# Changing the CDR loops of an antibody Fv against a halobacterial dodecin

The starting design is an antibody Fv that finds no reliable docking position on its target, a dodecin domain-containing protein from Halobacteria. Every structure and outcome here is computed, with predicted complexes judged at their interface, and nothing is measured.

Target: MTVVKIIKVLGTSGESFDHAAQEAVHEASQTVEDIHGIEVEDQTATVEDGEIVEYKSTVEVAFPVKHGEE

Starting Fv: VH: EVQLLESGGGLVQPGGSLRLSCAASGFTKRILEEGWVRQAPGKGLEWVSSIDVFAPDAYYADSVKGRFTISRDNSKNTLYLQMNSLRAEDTAVYYCAKLDLDSSSRLLLYWGQGTLVTVSS VL: DIQMTQSPSSLSASVGDRVTITCRASQYIDSTLNWYQQKPGKAPKLLIYSADTLESGVPSRFSGSGSGTDFTLTISSLQPEDFATYYCQQSLSTRWTFGQGTKVEIK

Folding the sequences together gives this model.
Amino acid sequence: MTVVKIIKVLGTSGESFDHAAQEAVHEASQTVEDIHGIEVEDQTATVEDGEIVEYKSTVEVAFPVKHGEE
Amino acid sequence: EVQLLESGGGLVQPGGSLRLSCAASGFTKRILEEGWVRQAPGKGLEWVSSIDVFAPDAYYADSVKGRFTISRDNSKNTLYLQMNSLRAEDTAVYYCAKLDLDSSSRLLLYWGQGTLVTVSS
Amino acid sequence: DIQMTQSPSSLSASVGDRVTITCRASQYIDSTLNWYQQKPGKAPKLLIYSADTLESGVPSRFSGSGSGTDFTLTISSLQPEDFATYYCQQSLSTRWTFGQGTKVEIK
């Protein structure tokens, strides 16, 4: 039986919210293994002169916490 | 090996301010969360504040919300606790702690040795 | 928040006694439960992590059990150096929570 830990990760992109979410997963994957999935918690963007110039996705990343094993 | 060293404690009058620092030394990868835990004289451990390493989100115990601010300087690998509007009940030893994900993906807290904050007239 | 409730708050025991301390979580945390020992003037020391796994260097008289919401720390034969305060702790949530502590005193 495996419990999952949830961590919050902010990703950013000049391209899209989806790419920002992917960047968040990439950043988390450098620290944790076996990411099971994500849940998008929040999406915001910076606007200048009527154009979106930065996309931000905050995601909750789920990964298993191993129980007492080597 | 990771070592945590708190500093900045001392004697301060009620209403005063202090800034606590927690310097980490050694190789510090796989840290997920960082925070402060305090212990008043003769009392138990009380979580004060913590921060996600991968996001700007900070969390506070109700007893300190609005008065304390946790922050991190990644370039110095240093965690801070800015304490304003201090009260006598804030008197405690303050421990820095970091939540590590070990090589077997288990969650552990590393602890510092603590720094004493005394709020007294 | 996940509330952690320890029992008893204190106990008196003699060297050689079997000591049992319990911890209850207010919601399911599987096995993400740590136990710490603290002596006066010292930082807490990790004894047990993941509910039942001894930290390196911890004597085998210490054991942990439980899963879900109910957890137990057992000292099979109390030694003079075991008189201390013991805390359970969960870190499944970013808002870490601790039990209120159990002080083990010499009878």
């Amino acid at each position: 039986m495996t419990v999952v830990k949830i961590i919050k990760v902010l990703g950013t992109s000049g391209e899209s919210f989806d790419h920002a979410a992917q960047e968040a997963v990439h950043e988390a994957s450098q620290t944790v293994e076996d990411i099971h999935g994500i849940e998008v918690e929040d999406q915001t963007a910076t606007v200048e002169d009527g154009e979106i110039v930065e996309y931000k996705s905050t995601v909750e990343v789920a990964f298993p916490v191993k129980h007492g094993e080597e | 090996e990771v070592q945590l060293l708190e500093s900045g404690g001392g004697l301060v009058q009620p209403g005063g301010s202090l800034r606590l620092s927690c310097a980490a030394s050694g190789f510090t990868k796989r840290i997920l969360e960082e925070g402060w835990v305090r212990q008043a004289p003769g009392k138990g451990l009380e979580w004060v504040s913590s921060i996600d390493v991968f996001a700007p989100d900070a969390y506070y115990a109700d007893s300190v919300k609005g008065r304390f601010t946790i922050s991190r300087d990644n370039s110095k690998n240093t965690l801070y606790l800015q304490m304003n509007s201090l009260r006598a009940e804030d008197t405690a030893v303050y421990y820095c702690a970091k939540l590590d994900l070990d090589s077997s993906s288990r969650l552990l807290l590393y602890w510092g040795q603590g720094t004493l904050v005394t709020v007294s007239s | 928040d996940i509330q952690m409730t320890q029992s008893p708050s204190s106990l008196s025991a003699s060297v050689g006694d079997r000591v049992t301390i319990t911890c209850r979580a207010s919601q399911y945390i599987d096995s993400t439960l740590n136990w710490y020992q603290q002596k006066p003037g010292k930082a807490p020391k990790l004894l047990i992590y993941s509910a039942d796994t001894l930290e390196s260097g911890v004597p085998s008289r210490f054991s942990g059990s439980g899963s879900g919401t109910d957890f137990t720390l057992t000292i099979s034969s109390l030694q003079p150096e075991d008189f201390a305060t013991y805390y359970c702790q969960q870190s499944l949530s970013t808002r870490w929570t601790f039990g209120q502590g159990t002080k083990v005193e010499i009878k």

HC and LC mark the binder's heavy and light chains, each numbered sequentially. Every mutant is built on the incumbent, the best design so far, and compared with it.

## HC R30E, HC S104R and LC T32S

These changes make the modelled interaction weaker. They reverse a charge in CDR-H1, add one in CDR-H3 and remove a methyl group in CDR-L1. Neither design docks convincingly, so contacts cannot explain the difference, and the start remains the incumbent.

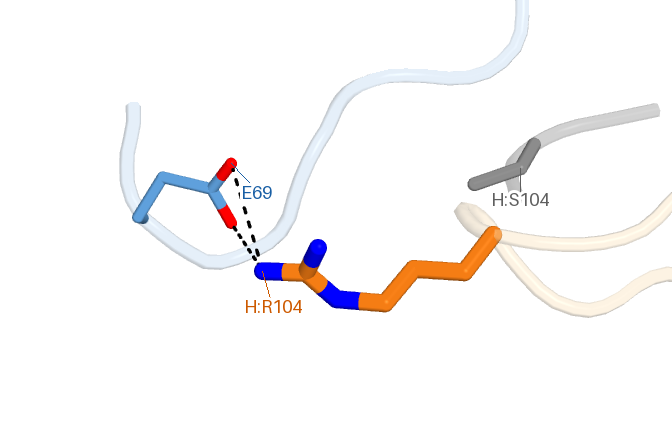
HC S104R near target E69, with the old binder laid onto the new pose, the old side chain gray, the new one orange and the target blue. The close-ups each come from a single predicted structure, whose polar contacts are dashed; the text goes by what most predictions agree on, which may be fewer bonds.

## HC L99Y, HC L101F and LC L92G

The modelled interaction gets weaker with this mutant. Two CDR-H3 leucines become aromatic and a CDR-L3 leucine loses its side chain. The pose stays uncertain, leaving no way to single out a cause, and the changes are dropped.

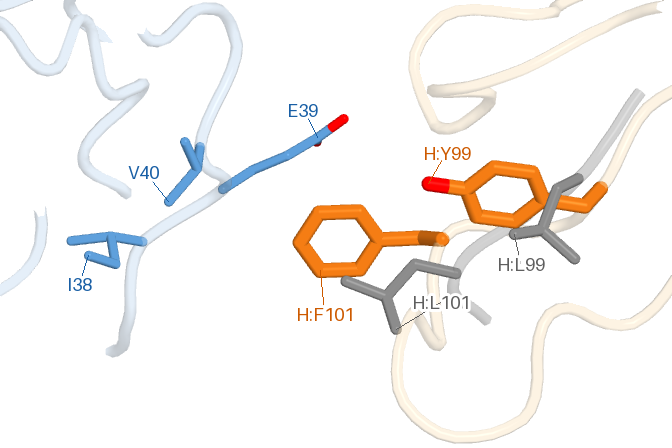
HC L101F and L99Y with target I38, E39 and V40, the old binder laid onto the new pose.

## HC R30H, HC L107I and LC S93T

This combination weakens the modelled interaction. CDR-H1 trades arginine for the shorter histidine, while CDR-H3 and CDR-L3 each gain a beta-branched residue. There are still no dependable contacts to interpret, so the start stays.

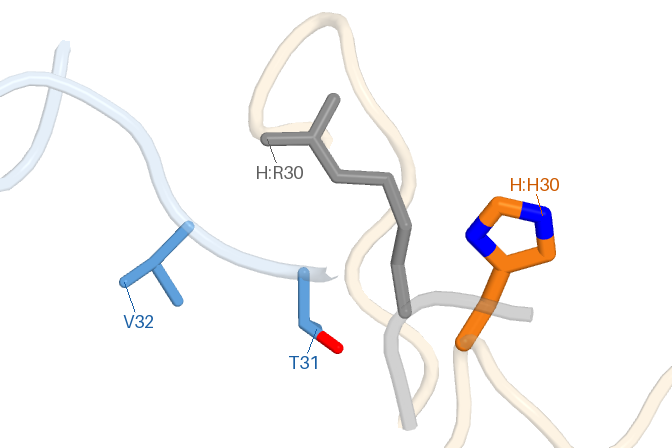
HC R30H beside target T31 and V32.

## HC F54M

With this single CDR-H2 change, the modelled interaction gets stronger. A defined pose appears, in which HC M54 nestles between target V9 on a strand and target E27, A28 and T31 on a helix. Its backbone also hydrogen-bonds to the backbone of target L10.

Methionine is hydrophobic like phenylalanine, but slim and flexible. It probably follows the gap between strand and helix better than a rigid ring can, letting the loop come close enough for backbone pairing. This mutant becomes the incumbent.

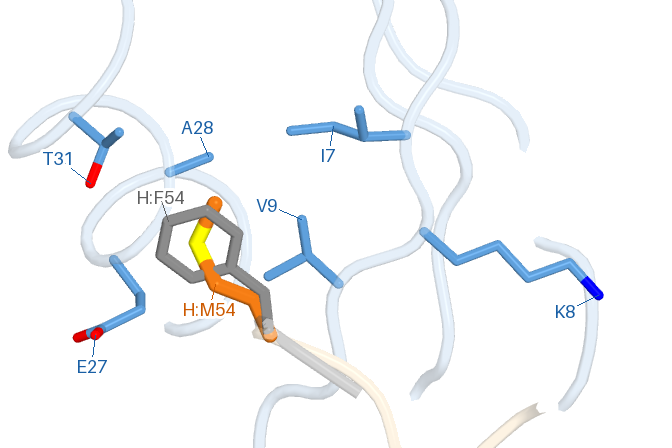
HC F54M among target I7, K8, V9, E27, A28 and T31.

## HC P56Y, HC S104V and LC L92Y

The result is a weaker modelled interaction, and the pose becomes uncertain again. In the incumbent, HC P56 rests against target L10 and HC S104 only grazes target K66. LC L92 lies against target V3 and K5, with a backbone hydrogen bond to the lysine. Either tyrosine could crowd a close contact, and losing proline could loosen CDR-H2, but the effects cannot be separated. None is kept.

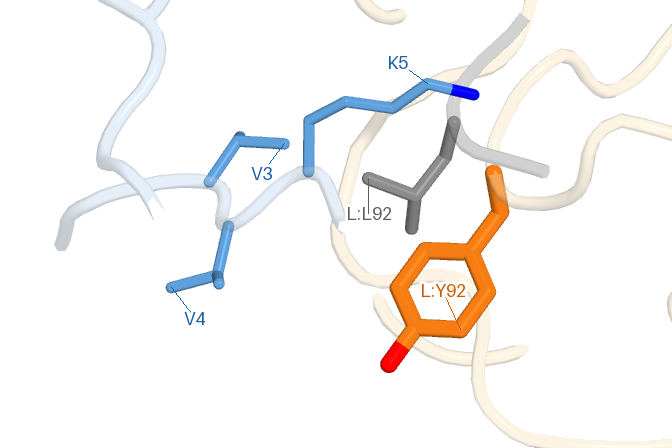
LC L92Y beside target V3, V4 and K5.

## HC R30N, HC L101F and LC D52Y

Together these make the modelled interaction stronger. HC L101 touches target V32, whereas the larger phenylalanine also reaches target F63. LC D52Y removes a negative charge close to target E69, leaving a tyrosine that brushes it and target H67. HC R30N gives up a hydrogen bond to the backbone of target T31 and keeps only a faint contact.

Elsewhere, HC L32 settles against target I7 and T31, while HC Y59 loses its packing with target K8 and HC R106 with target H67. Wider hydrophobic contact and less repulsion plausibly outweigh the losses. All three changes carry forward, including HC L101F, which earlier belonged to an unsuccessful mutant with no settled pose.

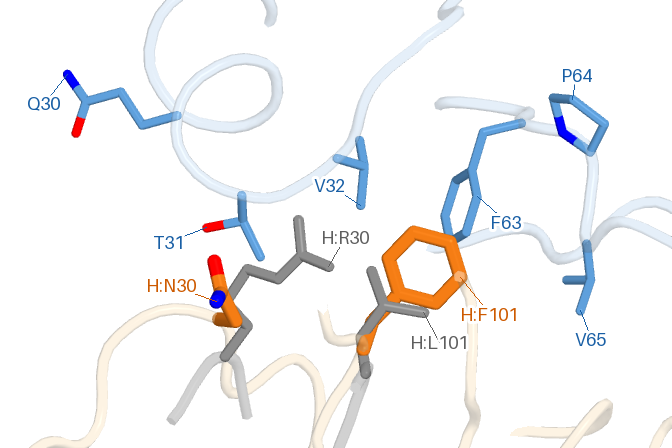
HC L101F and R30N with target Q30, T31, V32, F63, P64 and V65.

## HC S104G

This change leaves the modelled interaction about the same. The CDR-H3 serine has no consistent target contact in the incumbent, and glycine just skims target K66. The side chain seems to contribute little here, and the incumbent keeps it.

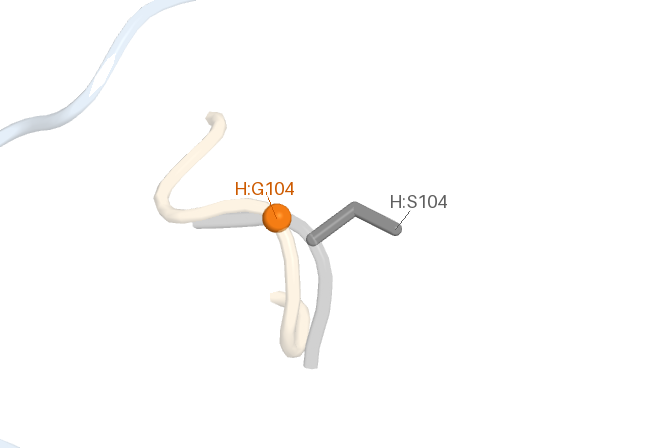
HC S104G, with no target residue close enough to be drawn.

## HC L32F, HC F101M and HC S105T

The modelled interaction becomes much weaker, and the Fv no longer docks reliably. In the incumbent, HC L32 meets target I7, T31 and V32, HC F101 covers target V32 and F63, and HC S105 touches target K66. The first two share a hydrophobic patch, so enlarging one and taking the ring from the other may spoil their joint fit. The mutant is discarded.

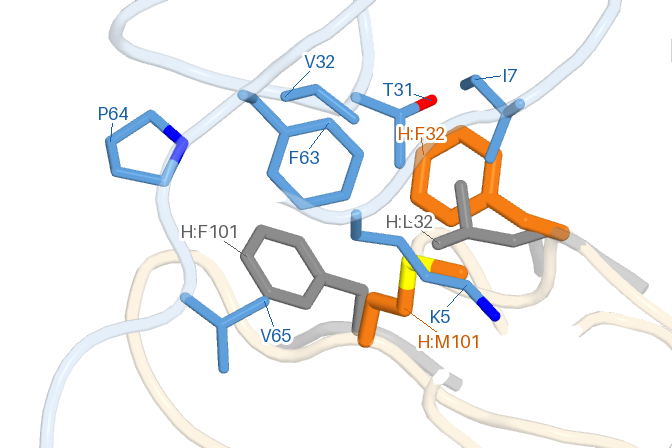
HC L32F and F101M near target I7, T31, V32 and F63.

## HC A55I

This one change is enough to make the modelled interaction much weaker. HC A55 sits against target K8 and V9, and with isoleucine the defined pose disappears. A bulky, branched side chain probably holds CDR-H2 off the strand, right beside the backbone hydrogen bond of HC M54. Alanine stays.

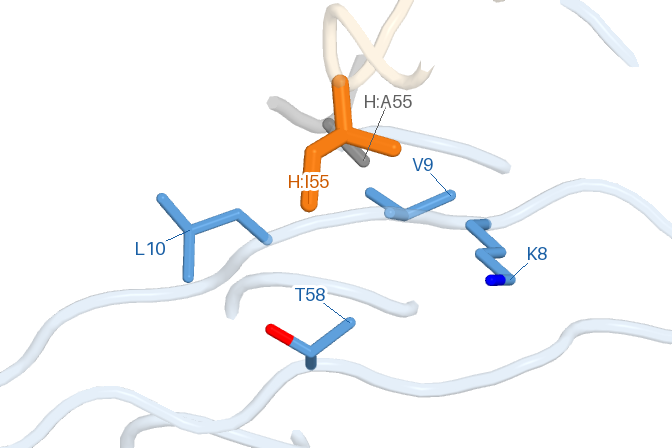
HC A55I against target K8, V9, L10 and T58.

## HC L32R, HC E33D and LC S31D

Here the modelled interaction weakens sharply, with no trustworthy pose left. Arginine puts a charge where HC L32 contacts target I7, T31 and V32. Aspartate shortens HC E33, which forms a salt bridge with target K5, and another aspartate replaces LC S31, a hydrogen-bond partner of target H67. Any of these could be costly, and the incumbent is unchanged.

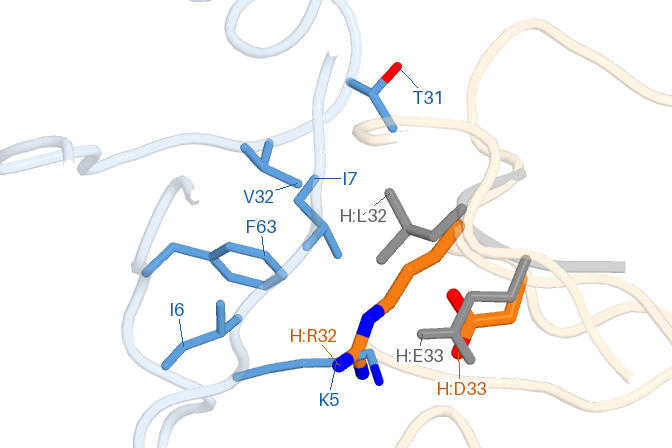
HC L32R and E33D near target K5, I7, T31 and V32, the mutant laid onto the earlier design's pose.

## LC T32K

Lysine here gives a much weaker modelled interaction. The CDR-L1 threonine lies against target V65, and the mutant loses its defined pose. A long, charged side chain likely fits poorly beside that valine, with target K66 next along the chain. Threonine is retained.

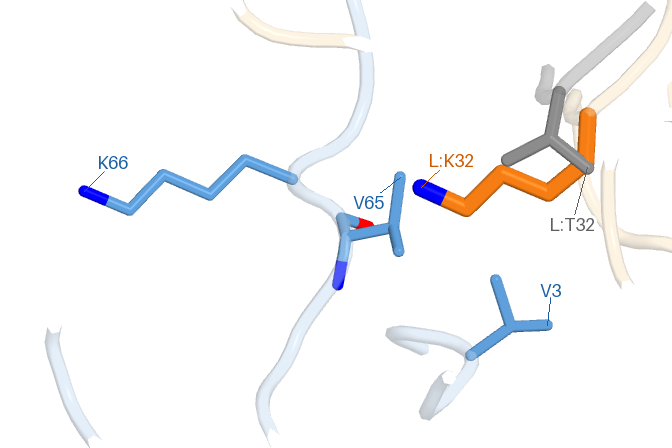
LC T32K near target V3, V65 and K66.

## HC Y59F

Removing this hydroxyl makes the modelled interaction weaker. Tyrosine and phenylalanine both make only glancing contact with target K8, so the contacts do not explain the loss. The incumbent keeps its tyrosine.

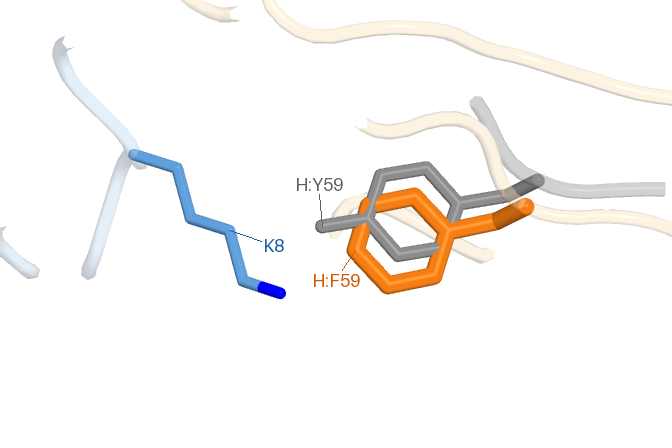
HC Y59F beside target K8.

## LC T32L, LC L92Q and LC S93Q

A much weaker modelled interaction follows, and the docking becomes unreliable. LC T32 grows larger next to target V65, LC L92 turns polar against target V3 and K5, and LC S93, which only brushes that lysine, gets longer. The result fits the idea that LC position 32 has little spare room, though either glutamine could also be responsible. All three are dropped.

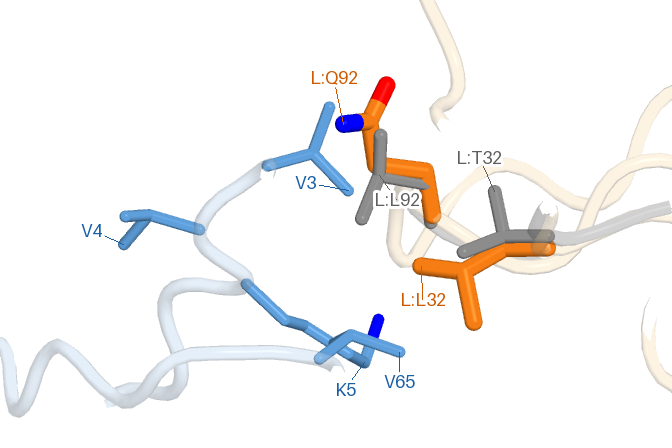
LC L92Q and T32L near target V3, V4, K5 and V65, the mutant laid onto the earlier design's pose.

## LC I29M, LC Y52R and LC T94Y

These changes strengthen the modelled interaction. Their own contacts say little about why: LC M29 grazes target V3 just as isoleucine does, LC Y94 keeps a faint touch on target K5 but loses that on I6, and LC R52 has no steady partner.

The clearer difference is at the unchanged LC T32, which leaves target V65 and hydrogen-bonds with target H67, including through the backbone. The light chain may be seating the target's C-terminal tail better. This mutant is the new incumbent.

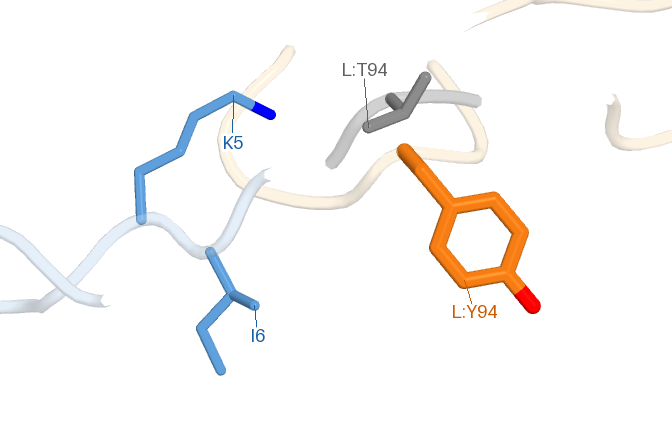
LC T94Y beside target K5 and I6.

## HC D52E, HC S103G and HC R106L

The modelled interaction gets stronger with this set. HC D52 touches target K8, and the longer glutamate also reaches target I7. HC R106 has no stable contact, whereas leucine lies against target K5 and V65, plausibly a better match for the lysine's hydrocarbon stem and the valine. HC position 103 has no steady contact either way.

HC M54 also regains contact with target T31, and LC R52 forms a salt bridge with target E70. The credit cannot be divided, and all three changes are kept.

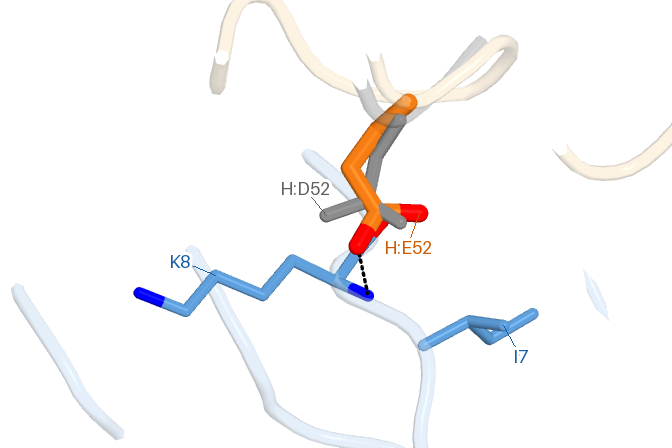
HC D52E alongside target I7 and K8.

## HC E52D, HC A55S and HC F101L

This mutant's modelled interaction is much weaker. Yet HC D52 keeps target I7 and K8 and adds a hydrogen bond to the lysine's backbone, HC S55 still meets target K8 and V9, and HC L101 still touches target V32 and F63. The visible loss is between HC M54 and target T31. Shorter side chains at HC 52 and 101 may fill the interface less well, but the contacts hardly account for so large a drop. The incumbent stands.

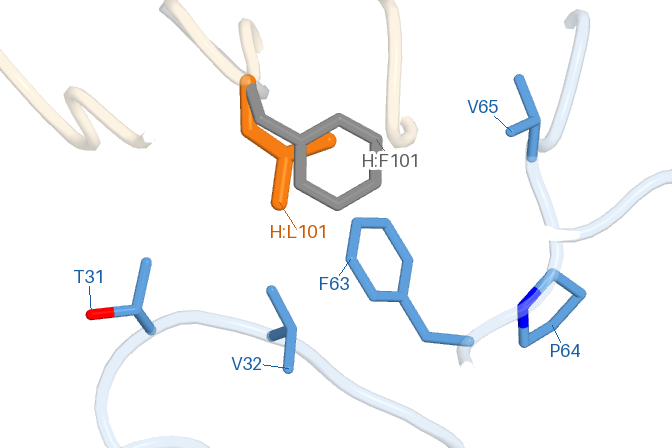
HC F101L with target T31, V32, F63, P64 and V65.

## HC K29D, HC A55S and HC D57E

The modelled interaction is essentially unchanged. HC position 29 has no steady contact with either charge, and HC E57 preserves the aspartate's salt bridge to target K8. HC S55 hydrogen-bonds to that lysine's backbone and touches target V9 and L10. A small polar residue thus seems tolerable here, suggesting that serine alone does not explain the previous drop. The changes are not adopted.

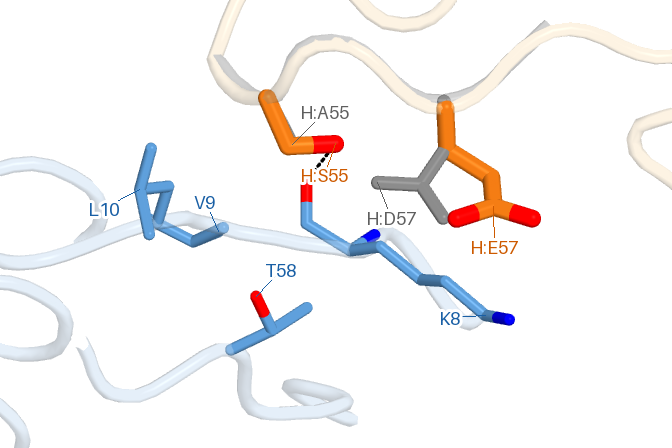
HC A55S and D57E near target K8, V9, L10 and T58.

## The final design

The best design carries HC R30N, D52E, F54M, L101F, S103G and R106L, plus LC I29M, D52R and T94Y. Its modelled interaction is much stronger than the start's, although the predicted interface is only moderately confident.

Final Fv: VH: EVQLLESGGGLVQPGGSLRLSCAASGFTKNILEEGWVRQAPGKGLEWVSSIEVMAPDAYYADSVKGRFTISRDNSKNTLYLQMNSLRAEDTAVYYCAKLDFDGSSLLLLYWGQGTLVTVSS VL: DIQMTQSPSSLSASVGDRVTITCRASQYMDSTLNWYQQKPGKAPKLLIYSARTLESGVPSRFSGSGSGTDFTLTISSLQPEDFATYYCQQSLSYRWTFGQGTKVEIK

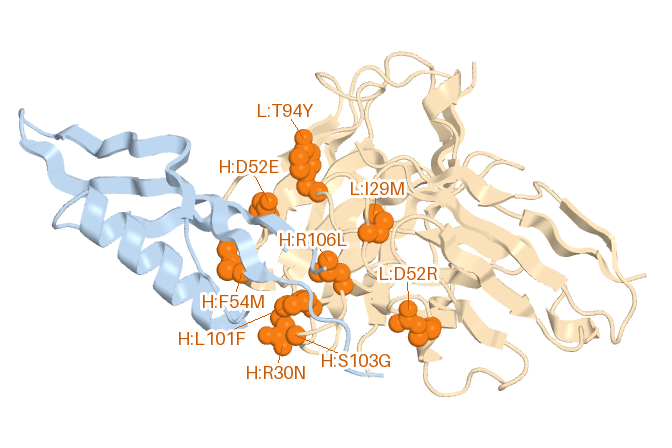
The whole final complex, with the target pale blue, the binder pale orange and side chains that differ from the start as orange spheres.

## What this target wants from a binder

The predictions favor a CDR-H2 lying close along target residues I7 to L10. Flexible, hydrophobic HC M54 has the clearest support, fitting between strand and helix. Beside it, the preferred design has glutamate at HC 52, a small residue at HC 55, proline at HC 56 and tyrosine at HC 59.

The models also favor hydrophobic cover for target I7, V32, F63 and V65, supplied by HC L32, F101 and L106, although these are only tested within combinations. Charges pair up around them: HC E33 with target K5, an acid at HC 57 with target K8, and LC R52 with target E70.

On the light chain, LC Y28 and L92 cover the target's N-terminal end, and the backbone of LC 91 to 93 hydrogen-bonds to target K5. Small polar side chains at LC 31, 32 and 50 suit target H67.

The clearest things to avoid, by these predictions, are branched bulk at HC 55, lysine at LC 32, a return to phenylalanine at HC 54 and loss of the HC Y59 hydroxyl. With less certainty, they also disfavor larger or charged residues at HC 32 and replacements for LC L92.